The starting design was an antibody Fv set against a winged helix-turn-helix domain-containing protein from Bacteroidota. All structures and outcomes were computed, not measured, with the effect of each substitution inferred from a prediction of the interface.

Target sequence: MITEKLKNDVRTVLATLEEEGMMSVGELVYYTNLEEQDIMQVLAWLNEEKKVYLSSEKKRDCHVMLIY

Starting design: VH: EVQLQQSGAELVKPGASVKLSCKASGYTFTKYRMYWVKQRPGQGPEWIGEINPRRGRTKFNEKFKSKATLTVDKSSSTAYIQLSSLTSEDSAVYYCSSPLIYNDDDEYEGYWGQGTTLTVSS VL: DVVMTQTPKFLLVSAGDRVTITCKASQSVSDYVAWYQQKPGQSPKLLIYYASDRYTGVPDRFTGSGYGTDFTFTISAVQAEDLAVYFCQQGYYAPITFGGGTKLEIK

A model of the two together, with the target as the first chain:
């Protein structure tokens, strides 16, 4: 179960990753204009759903890519 | 090791066009965005725009949108910037940069080319 | 565009002096600020990212601080090899923008 905001943020992040490929958390903030906290919530949800690969548990050194 | 090797200095006349190159080696070219930066003496650098070699997506600083064209050649791992309708205001050093390349230890590293000096002179 | 106002434009100091350079952003950029060193005839080199994190191999005499709009870069004891132009960069809002630079000269 996800909130309407989380649902919209998930859609935004997924679209960005699909277009750009691998991205860092900082790049996701820059490209999406979402707050870093919101990005981290999206990534936590996507990681739990096994939709993304995260290179590190550390938030700022982490890079993200889609799992297909 | 990662290298961004830029083409040599250019001396061109006003009104002409020029194409500068940036050859990447030591990493997977299509995984990382390439930025272009203009720097005039005594002024701060200006970000011109970027290209993602993955699908060729470009994004520009609005100031440069009609001046610059960005392309890549995936087979040679080379990025290009073409500057049109040159004036003396285009005289500068132009850098390519790839600021977020992962190394083998999953750490980000940033790289800059050595720069290409463009002189626009009558 | 976010304007990064960097001061001072010039510094002439003696070896061993403490140097302070500031950048003020026209709107909050969180801590998404980097500091670069550019020696004569060379490309820029990253010294500080995320306002205060030192890049790998950067000596500890180089420090950064700040959040929001006000950012400070400090060299605690200047050495002769620190002769360079220094500039800040924000990476929070598109387009990426840079400060005007500070030329550091040593007597």
């Amino acid at each position: 179960m996800i909130t309407e905001k989380l649902k919209n943020d998930v859609r935004t992040v997924l679209a960005t990753l699909e277009e750009e490929g691998m991205m860092s958390v900082g790049e996701l903030v820059y490209y999406t204009n979402l707050e870093e906290q919101d990005i981290m919530q999206v990534l936590a949800w996507l990681n739990e759903e096994k939709k993304v690969y995260l290179s590190s548990e550390k938030k700022r050194d982490c890079h993200v890519m889609l799992i297909y | 090791e990662v290298q961004l090797q830029q083409s040599g200095a250019e001396l061109v006349k006003p009104g002409a066009s020029v194409k500068l190159s940036c050859k990447a080696s030591g990493y997977t070219f299509t995984k990382y965005r390439m930025y272009w930066v203009k720097q005039r003496p005594g002024q701060g650098p200006e970000w011109i725009g970027e290209i993602n070699p993955r699908r060729g997506r470009t994004k520009f600083n609005e100031k440069f949108k009609s001046k610059a064209t960005l392309t890549v050649d995936k087979s040679s791992s080379t990025a290009y910037i073409q500057l049109s309708s040159l004036t003396s205001e285009d005289s500068a050093v132009y850098y390519c940069s790839s600021p977020l390349i992962y190394n083998d230890d999953d750490e980000y590293e940033g790289y800059w080319g050595q720069g290409t000096t463009l002189t626009v002179s009558s | 565009d976010v304007v990064m106002t960097q001061t001072p434009k010039f510094l002439l100091v003696s070896a061993g002096d403490r140097v302070t350079i500031t950048c003020k952003a026209s709107q909050s950029v969180s801590d998404y600020v980097a500091w670069y060193q550019q020696k004569p005839g060379q490309s820029p080199k990253l010294l500080i990212y995320y306002a205060s994190d030192r890049y790998t191999g950067v000596p500890d005499r180089f420090t950064g601080s700040g959040y929001g709009t006000d950012f400070t870069f400090t060299i605690s004891a200047v050495q002769a090899e620190d002769l360079a132009v220094y500039f800040c960069q924000q990476g929070y809002y598109a387009p990426i923008t840079f400060g005007g630079g500070t030329k550091l000269e040593i007597k």

Residues are numbered sequentially along each chain. Heavy-chain R33, R55 and R57 formed salt bridges within an acidic target patch comprising E18, E19, E20 and E27, while heavy-chain Y32 and Y102 rested on target M22. The light chain covered target V29 and Y30 and reached E35, E36 and R60. Each trial was built on and compared with the reference, the best design up to that point.

In trial 1, light-chain Y32D was predicted to bind far more weakly than the reference. This CDR-L1 tyrosine had packed against target V29 and hydrogen-bonded to E36, and with aspartate no reliable pose was found. Losing the ring and placing a negative charge near E36 were both plausible causes.

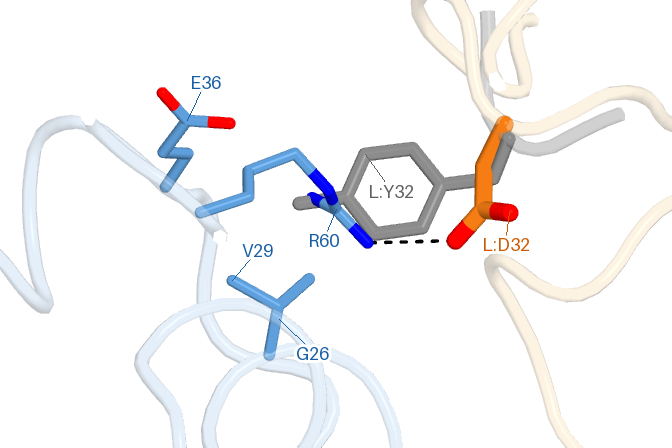
Light-chain Y32D beside target V29 and E36, with the old side chain gray, the new one orange and target residues blue. The close-ups each come from a single predicted structure, whose polar contacts are dashed; a bond that most other predictions lack is treated as absent in the text.

In trial 2, light-chain Y93R greatly increased the predicted affinity. The CDR-L3 tyrosine had only grazed target Y30. Arginine formed a salt bridge with target E35, packed against N33 and hydrogen-bonded to its backbone. Its long, positively charged side chain appeared well suited to this polar, acidic loop. Heavy-chain Y108 and light-chain Y50 also gained hydrogen bonds to target D61. This design became the reference.

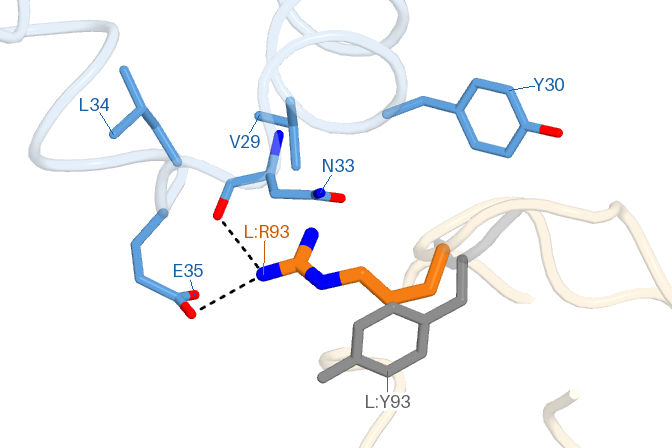
Light-chain Y93R with target Y30, N33 and E35.

For light-chain G91M/A94L, in trial 3, the predicted effect on binding was favorable. In CDR-L3, M91 made only marginal contact with target G26 and Y30, much as glycine had with Y30, and L94 packed against Y30 as alanine had. Heavy-chain E50 gained packing and a hydrogen bond with Y30, although it now lay near the like-charged target E27, and heavy-chain R55 lost its salt bridge to target E18. A closer fit around Y30 may have explained the gain, but neither substitution could be credited alone. Both were carried into the new reference.

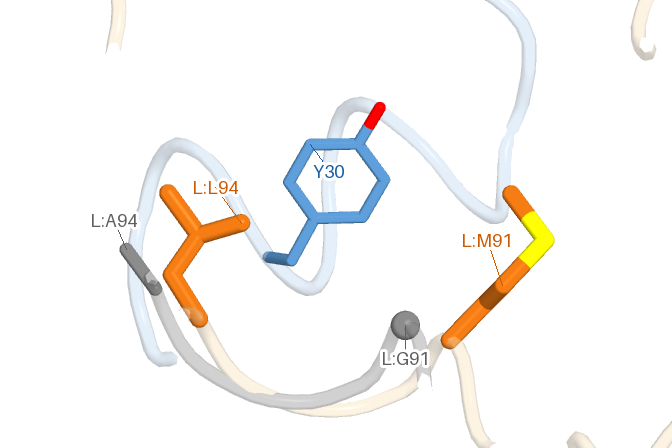
Light-chain G91M/A94L around target Y30.

Trial 4 combined heavy-chain E50L with light-chain Y92F and gave weaker predicted binding than the reference. E50, in CDR-H2, had hydrogen-bonded to target Y30 and Y31, whereas leucine only brushed Y31. The pose shifted, and F92 lay against target R60, away from the tyrosine's partners V29, E35 and E36. Removing the acid near target E27 evidently did not offset these losses, and the variant was dropped.

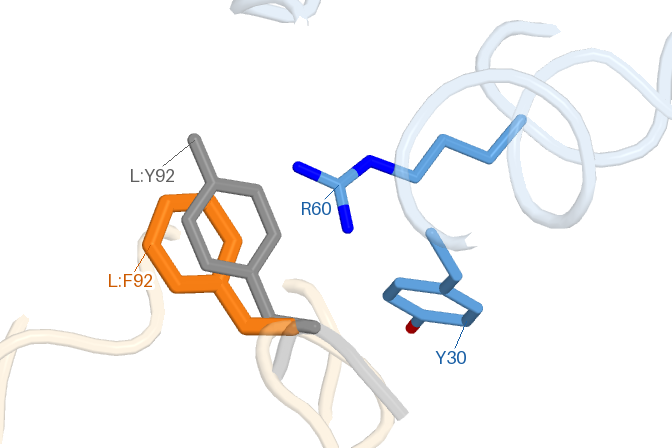
Light-chain Y92F with target Y30 and R60, the old binder laid onto the new pose.

In trial 5, heavy-chain I101M left the predicted affinity essentially unchanged. The CDR-H3 isoleucine had no consistent target contact, and methionine just reached target H63, suggesting a peripheral position. The reference was kept.

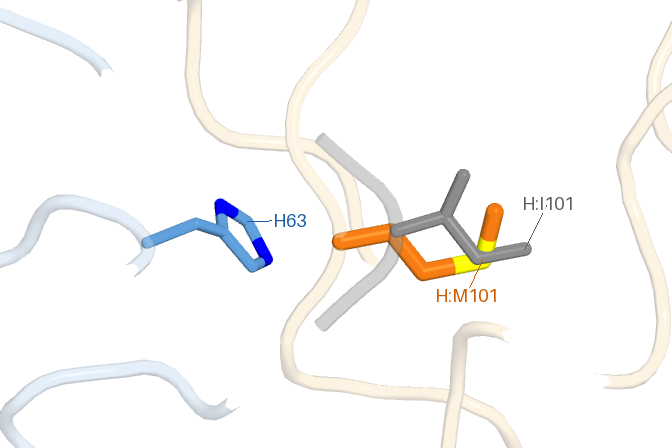
Heavy-chain I101M near target H63.

For light-chain Y92F alone, in trial 6, the computed outcome was unfavorable. Phenylalanine still packed against target V29 but, lacking the hydroxyl, lost the hydrogen bonds to E35 and the E36 backbone. Neighboring light-chain R93 also lost hydrogen bonds to target N33 and the L34 backbone. The hydroxyl therefore seemed to help secure CDR-L3 against this loop, and tyrosine was retained.

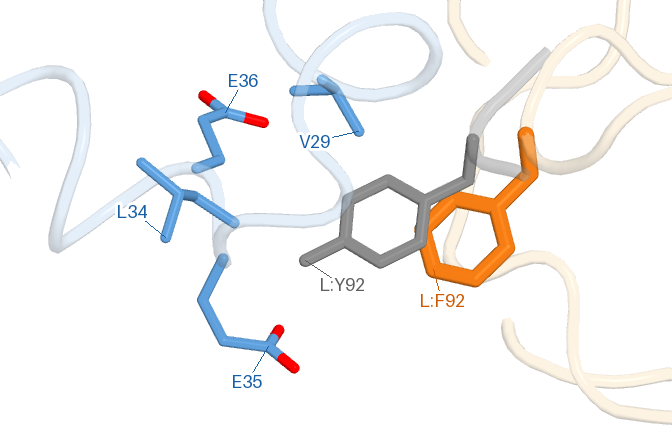
Light-chain Y92F with target V29, L34, E35 and E36.

In trial 7, light-chain Y92I was expected to bind far more weakly than the reference. The branched aliphatic side chain offered neither the hydroxyl that had bonded to target E35 and E36 nor the ring that had covered V29, and the complex could not be placed reliably. The steeper decline than with phenylalanine suggested that the ring itself contributed.

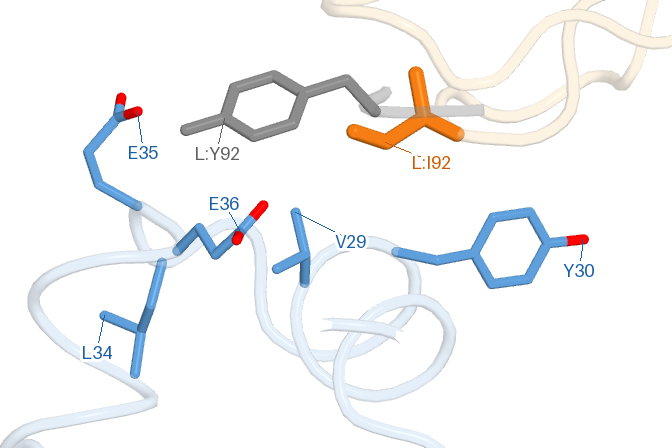
Light-chain Y92I with target V29, E35 and E36.

In trial 8, reverting two positions with light-chain R93Y/L94A sharply reduced the predicted affinity. Tyrosine only skimmed target Y30 and N33, giving up arginine's salt bridge to E35 and hydrogen bonds to N33 and L34. Alanine still packed against Y30, but heavy-chain E50 lost its contacts there. Given trial 2, the loss of arginine probably accounted for much of the decline. Neither reversion was kept.

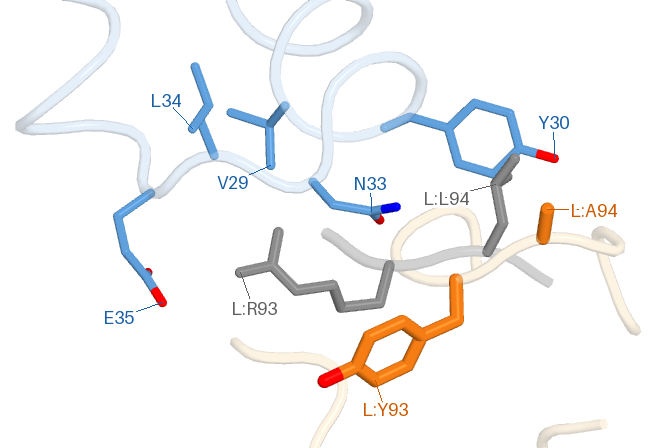
Light-chain R93Y/L94A with target Y30, N33, L34 and E35.

For heavy-chain L100S, in trial 9, the predicted effect was neutral. The CDR-H3 leucine had packed against target E27, whereas serine hydrogen-bonded through its own backbone to target H63. Heavy-chain R33 gained packing against E27, which may have compensated. A large hydrophobic side chain appeared dispensable here, but the reference stood.

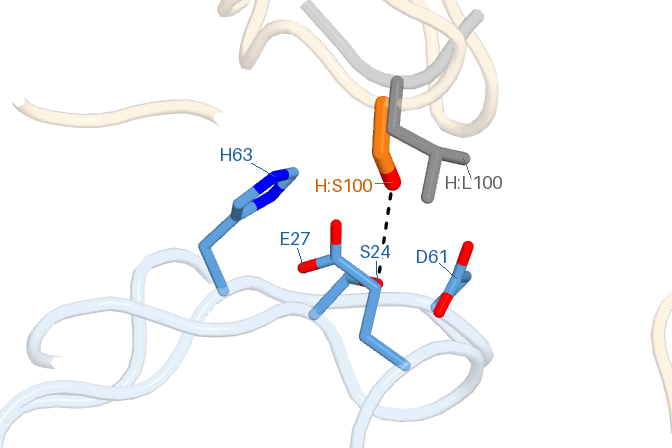
Heavy-chain L100S with target E27 and H63.

Trial 10 tested light-chain M91G/R93Y, for which modelled binding was far weaker than the reference. Position 91 remained marginal, while Y93 had no consistent contact in place of arginine's interactions with target N33, L34 and E35. Together with trial 8, this indicated that neither light-chain M91 nor L94 could by itself make up for a missing R93. The variant was discarded.

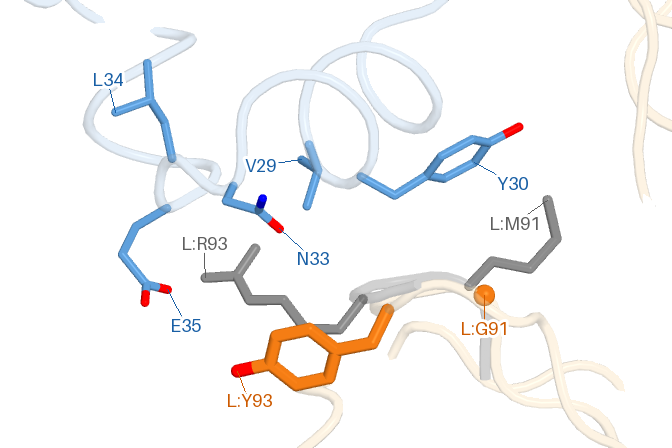
Light-chain M91G/R93Y with target Y30, N33, L34 and E35.

In trial 11, heavy-chain R33Q with light-chain D31T greatly decreased the predicted affinity. R33, in CDR-H1, had formed a salt bridge with target E27 and hydrogen bonds to the backbone of E20 and M22, whereas glutamine bonded to Y31 instead. T31, in CDR-L1, removed an acid near target E36 but exchanged a salt bridge to R60 for a hydrogen bond. Each substitution gave up a charge pair, so their effects could not be separated. Neither was adopted.

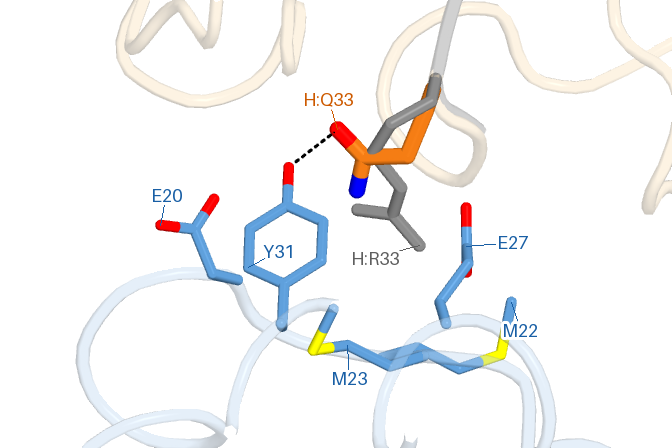
Heavy-chain R33Q with target E20, M22, E27 and Y31.

For heavy-chain Y35D, in trial 12, the prediction was strongly unfavorable. The CDR-H1 tyrosine had hydrogen-bonded to target Y30, and the shorter aspartate made no lasting contact. Heavy-chain K31 and R33 also lost interactions with target M22, suggesting that the tyrosine helped position the surrounding loop. It was retained.

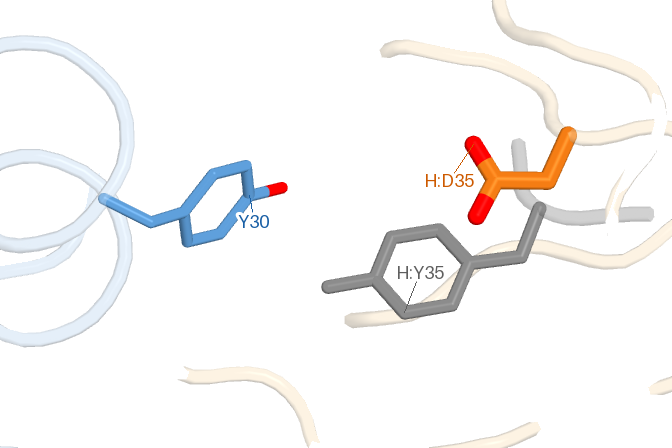
Heavy-chain Y35D near target Y30.

In trial 13, heavy-chain R33T/Y108F bound far more weakly than the reference in the prediction. Threonine hydrogen-bonded to target E27 but reproduced neither the salt bridge nor the bonds to the E20 and M22 backbone. Position 108, in CDR-H3, had no consistent contact with either side chain. With trial 11, this pointed to R33 as the likelier cause, although it was never changed alone. The reference was unchanged.

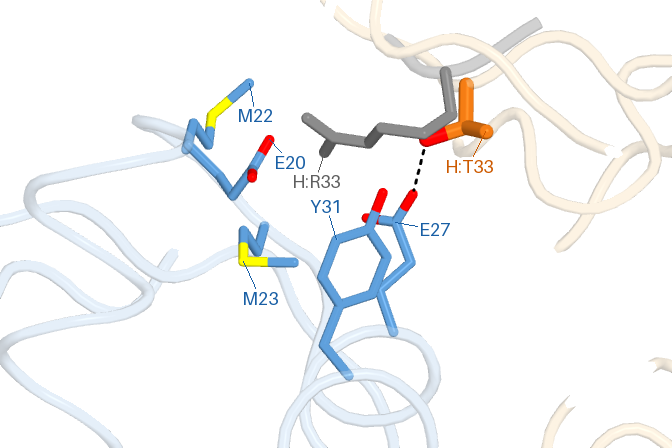
Heavy-chain R33T with target E20, M22 and E27.

In trial 14, heavy-chain N52L with light-chain Y92F lowered the expected affinity by a large margin. N52, in CDR-H2, had hydrogen-bonded to both the side chain and backbone of target E20, which a leucine side chain cannot do, and no dependable pose emerged. Because Y92F alone had been less damaging, N52L probably added a penalty of its own. The pair was rejected.

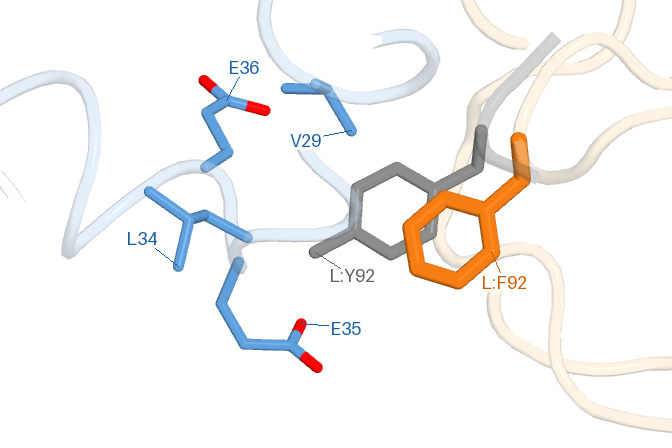
Light-chain Y92F with target V29, E35 and E36.

For heavy-chain R57F with light-chain Y32D, in trial 15, the computed effect was strongly unfavorable. R57, in CDR-H2, had packed against target E19 and formed a salt bridge with E20, while Y32 had contacted target G26 and E36. The variant had no reliable pose and was set aside. Y32D alone had done the same in trial 1, so little could be concluded about R57F.

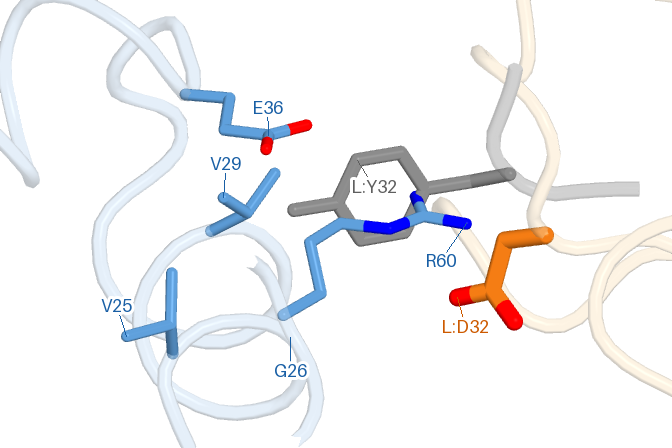
Light-chain Y32D with target G26 and E36.

In trial 16, light-chain Y32K gave far weaker predicted binding than the reference. Lysine formed a salt bridge with target E36 but lost the tyrosine's packing against G26 and E36, and heavy-chain E50 lost its hold on target Y30. Since both an acid and a base fared poorly, the ring's fit seemed more important here than charge. Tyrosine was kept.

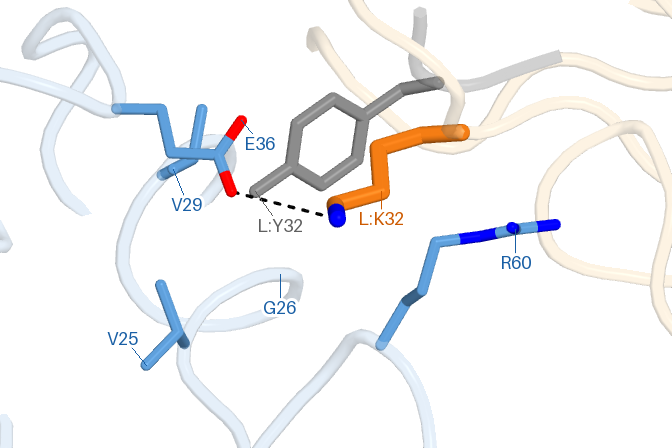
Light-chain Y32K with target G26 and E36.

The best design overall came from trial 3 and carried light-chain G91M/Y93R/A94L. It was predicted to bind far more strongly than the starting design, with a confidently modelled interface.

Final design: VH: EVQLQQSGAELVKPGASVKLSCKASGYTFTKYRMYWVKQRPGQGPEWIGEINPRRGRTKFNEKFKSKATLTVDKSSSTAYIQLSSLTSEDSAVYYCSSPLIYNDDDEYEGYWGQGTTLTVSS VL: DVVMTQTPKFLLVSAGDRVTITCKASQSVSDYVAWYQQKPGQSPKLLIYYASDRYTGVPDRFTGSGYGTDFTFTISAVQAEDLAVYFCQQMYRLPITFGGGTKLEIK

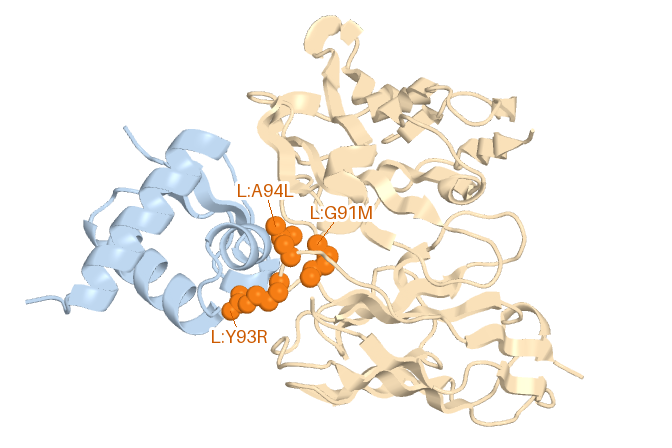
The final complex, with the target pale blue, the binder pale orange and the side chains that differ from the start as orange spheres.

The predictions favored long, basic side chains where they could pair a target acid with nearby backbone hydrogen bonds: light-chain R93 at target N33 to E35 and, on less direct evidence, heavy-chain R33 at target E20, M22 and E27. They favored tyrosine at light-chain 32 and 92, against target G26, V29, E35 and E36, and at heavy-chain 35, against target Y30. The larger hydrophobic pair of light-chain M91 and L94 near target Y30 also helped, and heavy-chain 52 appeared to need a polar partner for target E20. Heavy-chain 100 and 101 each tolerated the one substitution tried. The predictions argued against removing the ring or hydroxyl of light-chain Y92, replacing heavy-chain R33 with a shorter neutral residue, or trading light-chain Y32 or heavy-chain Y35 for a charged residue, even where a new salt bridge could form.